Redesigning a Small Binder Against the Chaperone Skp

The target is Skp, a bacterial chaperone that helps outer membrane proteins cross the periplasm without aggregating. The binder is a 65-residue minibinder made of two short strands followed by two helices. Every structure here is a computed model, and whether a change helps or hurts binding is likewise a computational prediction that no experiment has checked.

Target sequence: MKQLILLLALFCGTAFASHSQKYAYIDSDYILDNMPEYHDAKEQLDKFAERWQKEIQERYKQIKERKDEFLRVEAILPDEEREQRKKEIENMESEALEMQQLRFGVNGDLFAKRKELIEPIQDRVFEALKKVASNRNFAFVFDKANQSNLIFADPKYDISKMVMRELGITEQ

Starting binder sequence: DDYEPVQMNGNGFIWRRSDIPLDVALDELEEVIEEMEEDGADEELIELAERLYEIIFEAYEEENQ

Structure prediction before any mutation:
Amino acid sequence: MKQLILLLALFCGTAFASHSQKYAYIDSDYILDNMPEYHDAKEQLDKFAERWQKEIQERYKQIKERKDEFLRVEAILPDEEREQRKKEIENMESEALEMQQLRFGVNGDLFAKRKELIEPIQDRVFEALKKVASNRNFAFVFDKANQSNLIFADPKYDISKMVMRELGITEQ
Amino acid sequence: DDYEPVQMNGNGFIWRRSDIPLDVALDELEEVIEEMEEDGADEELIELAERLYEIIFEAYEEENQ
Repeated sequence: MKQLILLLALFCGTAFASHSQKYAYIDSDYILDNMPEYHDAKEQLDKFAERWQKEIQERYKQIKERKDEFLRVEAILPDEEREQRKKEIENMESEALEMQQLRFGVNGDLFAKRKELIEPIQDRVFEALKKVASNRNFAFVFDKANQSNLIFADPKYDISKMVMRELGITEQ
Repeated sequence: DDYEPVQMNGNGFIWRRSDIPLDVALDELEEVIEEMEEDGADEELIELAERLYEIIFEAYEEENQ
């Protein structure tokens, strides 16, 4: 009888200890959209991109003007002058392409600036996520950002608002 | 109770506990997939969890070579 009661107590104890959702999800786009510093960082990044795009557009505008001028006078230029102007235009095109790659290419200035401005904000979200997930003992947390067709029936798995509260922000 | 990111084909991050062995993580992820199926979770979410299983399984096999 004592051993049967002890076995029942152990079995009941394990049933109650067998809690608990093992996963959760967040919408990181939703969390970031509610962070004022994210909007400020995006605005700064947009200003860098706009400035660099205007610099490149001005270079292509100058190239087009030089090409149009050359076409108007090409037939009457001495051979040496004709070749010199062709070379100048080719150099301008090469420089514009190089600038475009420097600014907007793979691992270029825009990529580096995005890391500088956005990555610290993402790190703050991650630190808040770790605290919430650890307190709830989740094994996995899924990020549903960029999952346009993801539909979820039970809001108990969405911890986005808990993460926002840990960050000290409120939904607008 | 630390968490680490697992990047899924450049489409965001899944955060898993870094302090549990990979074989335990595989067992828990099987339970998570079963829970998702019982709850009627979206097929896209289940597929994401299954792809995570593959990533963890490959890591587990490398540790056991």

In the starting model, the binder's second strand pairs with a strand of the target. The backbones of binder F13, W15 and R17 hydrogen-bond with those of target D143, V141 and A139. Beside this pairing, binder V32, M36, L45, L48, A49 and L52 cover a greasy patch built mainly from target Y23, F140 and F142. Binder Y3 rests on target K130, A133, S134 and F138, and its side chain hydrogen-bonds to the backbones of A133 and F138. At the turn between the helices, binder D42 reaches the target loop at L150 and I151. Each mutant below is compared with the running best, which at first is this starting design.

What happens if the first helix is resized with V32A and M36F, while A41L adds a larger side chain in the loop? Binder V32 touches target K22, Y23 and F140, M36 touches Y23 and F142, and A41 has no steady contact.

Result: predicted affinity decreases sharply, and the running best stays. The model does not place this mutant reliably, so its new contacts cannot be described. Changing side-chain size at 32 and 36 may disturb the fit against the aromatic patch, but the three replacements are not separated.

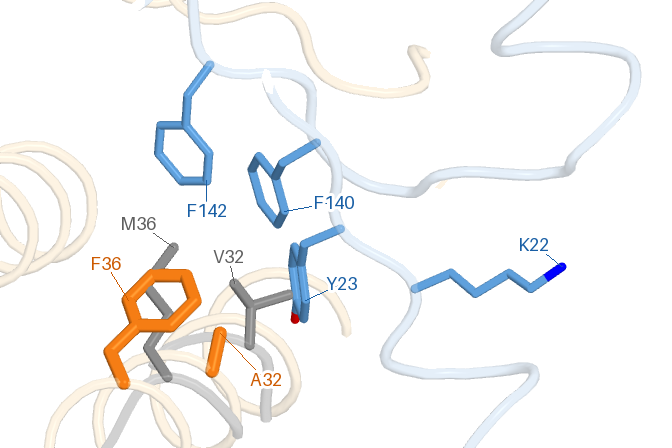
Binder replacements V32A and M36F near target K22, Y23, F140 and F142, with old side chains in gray, new ones in orange and target residues in blue. In every panel, a dashed line is a polar contact in that particular model; the discussion ignores those that don't recur across predictions.

Can the binder do without a charge at the strand's end and a leucine on the helix? The replacements are R17L and L29A. R17 hydrogen-bonds to target N137 and lies against A139, with its backbone paired to A139; L29 covers target F140.

Result: the mutant is expected to be a weaker binder, so it is not carried forward. Its pose is too uncertain to read contacts from. Leucine's side chain cannot hydrogen-bond to N137, and alanine offers F140 less hydrophobic surface; either loss could contribute.

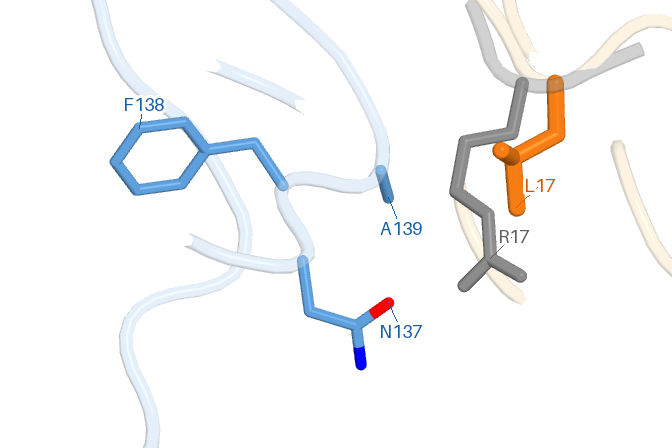
Binder replacement R17L near target N137, F138 and A139.

Would a greasy residue suit the turn between the helices? This mutant combines D42L with V32A. Binder D42 lies against target L150, and its side chain hydrogen-bonds to the backbone of I151. V32 again covers K22, Y23 and F140.

Result: predicted binding is weaker, and the starting design remains the running best. No trustworthy interface emerges for the mutant. Leucine's side chain cannot replace the hydrogen bond made by D42, a plausible part of the cost, though V32A may share the blame.

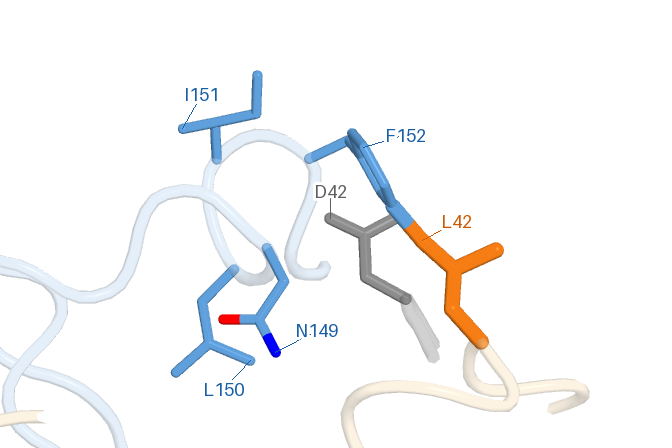
Binder replacement D42L near target N149, L150, I151 and F152.

Is there room for a larger side chain on the second helix? A49I is tested alone. Binder A49 is a small residue resting against target F142.

Result: the mutant ranks worse, and the running best is unchanged. Because this is a single replacement, the predicted loss belongs to it. The new contacts are unresolved, but isoleucine is much bulkier than alanine, so it may be too large for this spot.

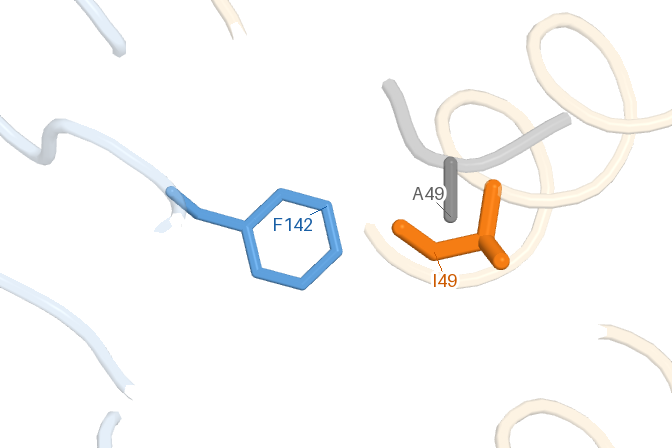
Binder replacement A49I near target F142.

How do three changes along the first helix and its turn fare together? They are A25M, D39L and D42E. Binder A25 makes only slight contact with target F140, D39 hydrogen-bonds to Y157, and D42 holds the backbone of I151.

Result: predicted affinity decreases, and the mutant is set aside. The model leaves its binding mode unclear. Leucine at 39 cannot keep the side-chain hydrogen bond to Y157, while glutamate at 42 keeps the charge but is longer than aspartate. Which replacement matters most is unknown.

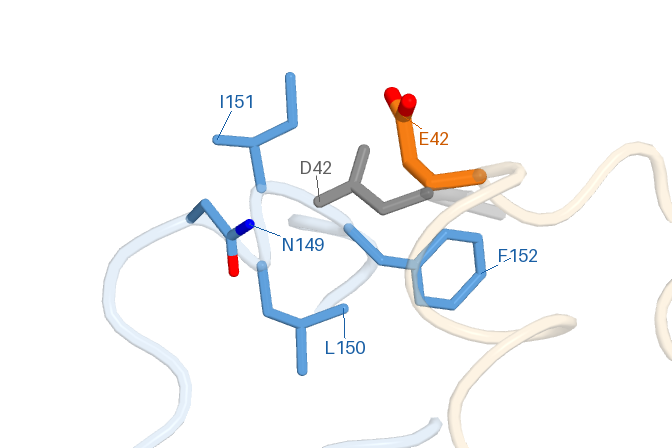
Binder replacement D42E near target N149, L150, I151 and F152.

What if V32 becomes larger and M36 smaller, with a charge removed from the strand? The replacements are V32F, M36V and R16L. V32 and M36 sit on the Y23, F140 and F142 patch, and R16 lies over target F140.

Result: predicted binding is much weaker, leaving the running best in place. Again there is no dependable model of the contacts. Seen beside the earlier V32A and M36F mutant, this is consistent with a patch sensitive to side-chain size in both directions, but R16L is also involved.

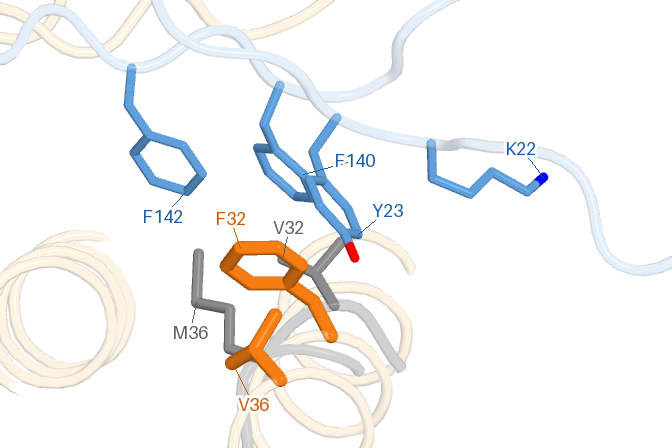
Binder replacements V32F and M36V near target K22, Y23, F140 and F142.

Does the rim of the interface depend on its polar contacts? The mutant carries Y3M, E35K and E44V. Binder Y3 covers K130, A133, S134 and F138 with two hydrogen bonds, E35 touches Y23 and hydrogen-bonds to Y157, and E44 touches N149 and hydrogen-bonds to the backbone of L150.

Result: predicted affinity is about the same, so nothing is carried forward. M3 keeps contact with target K130 and A133, K35 only grazes Y157, and V44 moves to Q147. Binder L48 also gains contact with Q147, while D39 comes near the like-charged D154. The rim seems tolerant, although opposing effects could be cancelling.

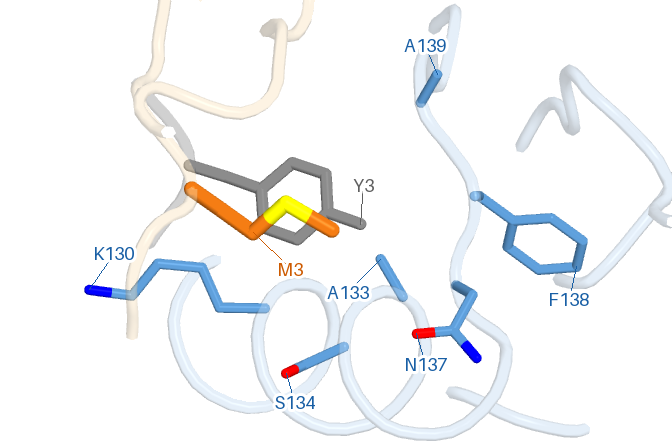
Binder replacement Y3M near target K130, A133, S134, N137, F138 and A139.

Can the helices accept a proline and two glutamines? The replacements are A25P, D42Q and L48Q. Binder A25 lightly touches target F140, D42 contacts L150 and the backbone of I151, and L48 covers F142.

Result: the mutant is expected to be a weaker binder, and the running best stays. Its interface cannot be modelled with confidence. Glutamine puts a polar group where L48 met the aromatic F142, and proline is generally unfavorable within a helix; both are possible causes.

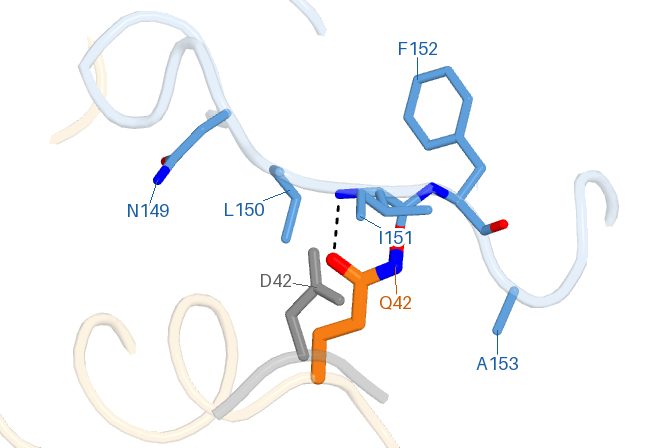
Binder replacement D42Q near target N149, L150, I151, F152 and A153.

What does the hydroxyl of Y3 contribute? Y3F removes it, and S18D adds a negative charge in a loop. Y3 still has its broad contact and two side-chain hydrogen bonds; S18 has no steady target contact.

Result: predicted binding is about unchanged, and the starting design is kept. F3 retains contact only with target K130, D18 touches nothing steadily, and binder W15 trades L129 for F140. Phenylalanine cannot make the tyrosine's hydrogen bonds, so these appear to add little to the prediction in this setting.

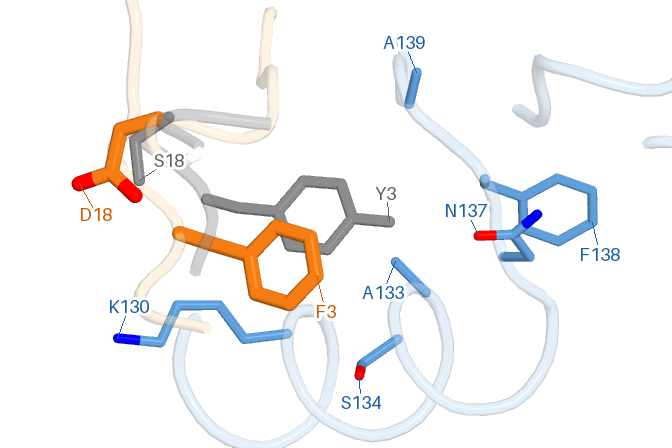
Binder replacements Y3F and S18D near target K130, A133, S134, N137, F138 and A139.

Does the pairing strand prefer a slightly smaller greasy residue? I14V is made alone. Binder I14 sits against target F142.

Result: predicted affinity increases, and I14V joins the running best. V14 now touches both F140 and F142, and binder E28 gains contact with A139. Valine stays hydrophobic while being smaller than isoleucine, which may let it fit better between its neighbors.

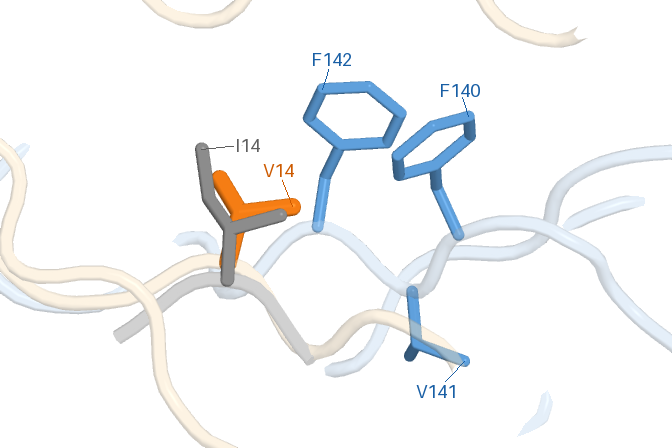
Binder replacement I14V near target F140, V141 and F142.

Can two acidic residues be given up? The replacements are D2W and E28A. Binder D2 forms a salt bridge with target K130, and E28 now lies against A139.

Result: the mutant ranks far worse, so the I14V design remains the running best. The new side chains cannot be placed reliably. Neither tryptophan nor alanine carries the negative charge that D2 offers K130 or that E28 offers the nearby positive target surface, a possible reason for the drop.

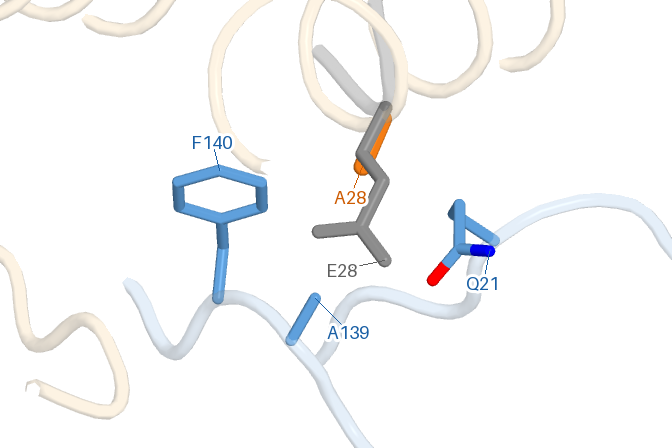
Binder replacement E28A near target Q21, A139 and F140.

What if a charge leaves the strand and the turn receives a shorter polar residue? This mutant has R16M and D42S. Binder R16 covers target F140, and D42 now touches only L150.

Result: predicted binding is stronger, and both replacements are carried forward. M16 still covers F140. S42 hydrogen-bonds to the backbone of target F152 through both its own backbone and its side chain, and L48 also reaches F152. R17 regains its backbone pairing with A139, while N11, V14 and E28 each lose a contact. Serine's small, polar side chain may suit the turn, but the gain is shared with R16M.

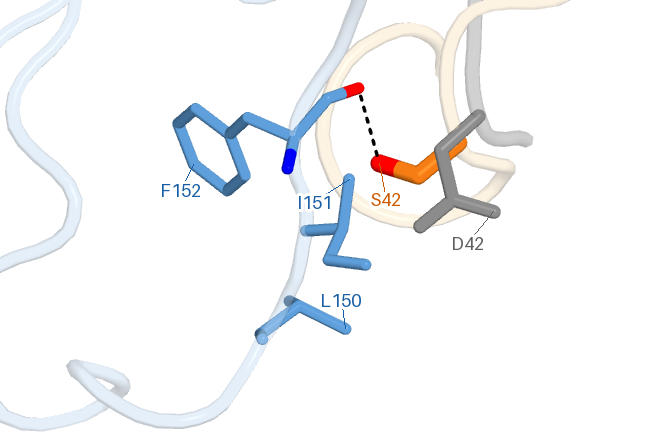
Binder replacement D42S near target L150, I151 and F152.

Can methionine stand in for a helix leucine? L45M is paired with N11V. Binder L45 touches target Y23, F142 and F152; N11 barely meets D143 and A145.

Result: predicted affinity decreases, and the running best is unchanged. M45 keeps only F142, and S42 loses its backbone pairing with F152, as L48 loses its contact there. V11 gains a backbone hydrogen bond to Q147, and V14 regains F140. The reduced hydrophobic contact around 45 may explain the loss, though N11V is not excluded.

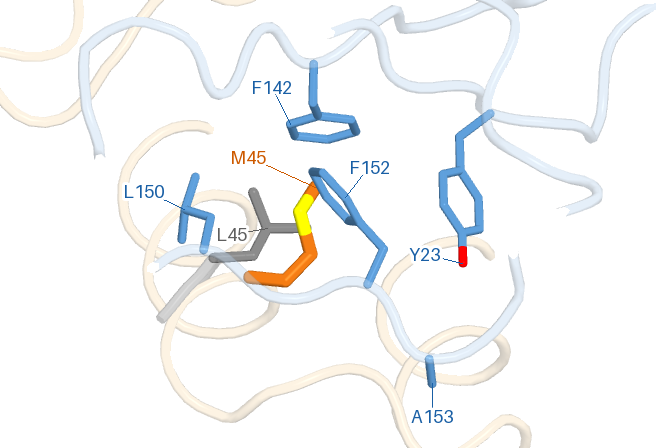
Binder replacement L45M near target Y23, F142, L150, F152 and A153.

Can the strand carry lighter side chains while the helix acid is shortened? The replacements are F13V, W15Y and E28D. F13 pairs its backbone with target D143, W15 covers F126 and L129 while pairing with V141, and E28 only brushes K22, A139 and F140.

Result: the mutant is expected to be a stronger binder, and all three replacements are kept. Both backbone pairings survive, Y15 also covers V141, and D28 contacts F140 and forms a salt bridge with K22. That opposite-charge pair is a likely contributor, but the trio is untested apart.

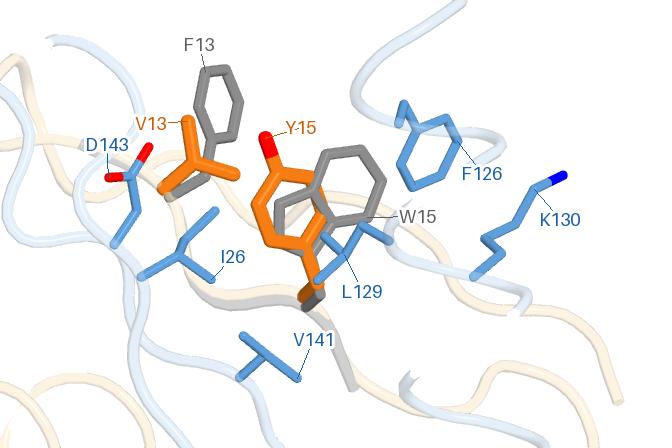
Binder replacements W15Y and F13V near target I26, F126, L129, K130, V141 and D143.

Does the shape of a greasy residue at the edge matter? I56L is tested alone. Binder I56 barely reaches target F140.

Result: predicted affinity holds steady, so the running best stays. L56 touches F140 just as lightly, while V14 gains F140 and V32 gains F142. Leucine and isoleucine are similar in size and polarity, which fits the small effect.

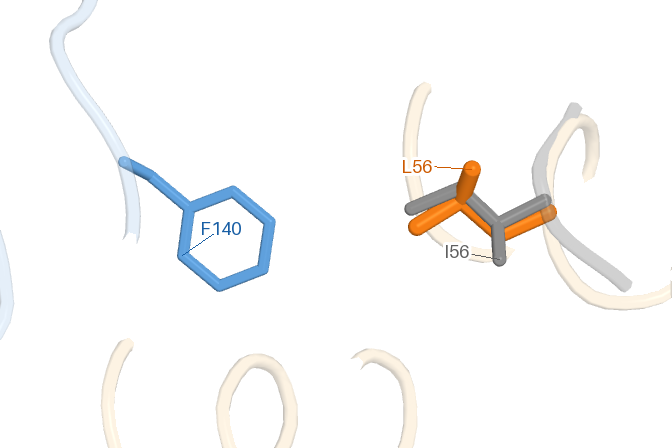
Binder replacement I56L near target F140.

Can the binder's outer acids be neutralized or reversed? The mutant has D1S, D39K and E44K. Binder D1 hydrogen-bonds to target S134, D39 to Y157, and E44 rests against L150.

Result: the mutant ranks about level, and it is not carried forward. S1 keeps hold of S134, now through its backbone, and K44 still touches L150. K39 sits near the like-charged K156. D2 regains its salt bridge with K130 and G10 gains a backbone hydrogen bond to Q147, but D28 loses F140. These gains and losses may offset one another.

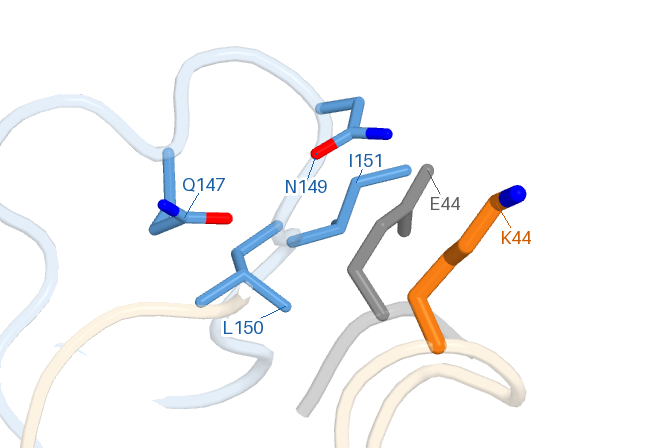
Binder replacement E44K near target Q147, N149, L150 and I151.

What follows from a large aromatic at the turn and a more polar residue on the second helix? The replacements are S42Y and L52H. S42 hydrogen-bonds to the backbone of target F152 in two ways, and L52 covers F140.

Result: predicted binding is far weaker, and the running best stands. Y42 touches I151 and F152 but makes neither of serine's hydrogen bonds, and H52 has no steady contact. Y3 also loses its hydrogen bond to A133. Losing polar contacts at 42 and hydrophobic cover at 52 is a reasonable explanation, with the shares unknown.

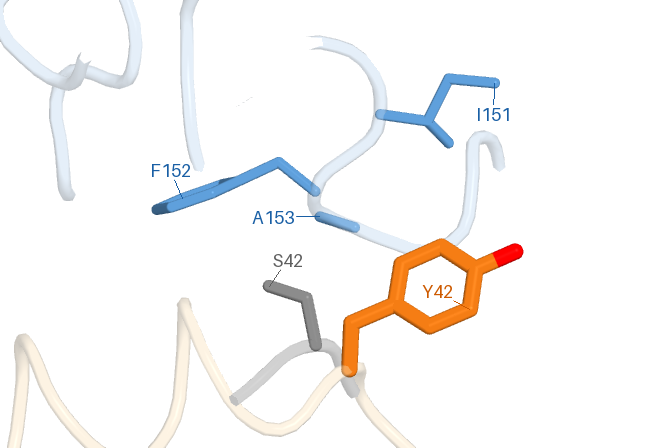
Binder replacement S42Y near target I151, F152 and A153.

The overall best is therefore the design carrying F13V, I14V, W15Y, R16M, E28D and D42S. Its predicted affinity is far higher than that of the starting design.

Final binder sequence: DDYEPVQMNGNGVVYMRSDIPLDVALDDLEEVIEEMEEDGASEELIELAERLYEIIFEAYEEENQ

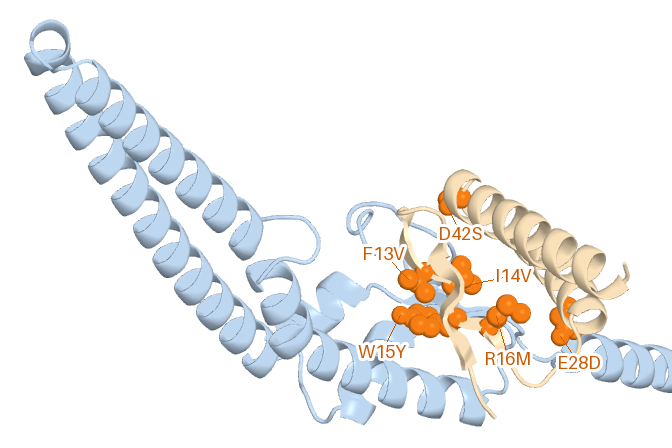
The whole final complex, with the target in pale blue, the binder in pale orange and the side chains that differ from the start as orange spheres.

What does this target want from a binder? The predictions favor a strand that pairs with target A139, V141 and D143, carrying valine at 14 and an aromatic at 15. Valine at 14 has the clearest support, since it was tested alone; the benefits of V13, Y15 and M16 are tied to their partners.

Against target Y23, F140 and F142, the predictions favor hydrophobic residues of the right size: valine at 32, methionine at 36, and leucine at 29, 45, 48 and 52. Changes there ranked worse, but always in combination. Alanine at 49 is better supported, because isoleucine alone weakened the prediction.

At the turn, a small polar serine at 42 looks best for reaching the backbone of F152, while leucine, glutamate, glutamine and tyrosine all appeared in weaker mutants. Aspartate at 28 suits the positive charge of K22. Positions 3, 35 and 44 look forgiving, as does 56. Position 39 is less certain: lysine was tolerated, but leucine appeared in a weaker mutant. The predictions advise against oversized residues at 49, polar ones on the greasy patch, and giving up the turn's hydrogen bonds.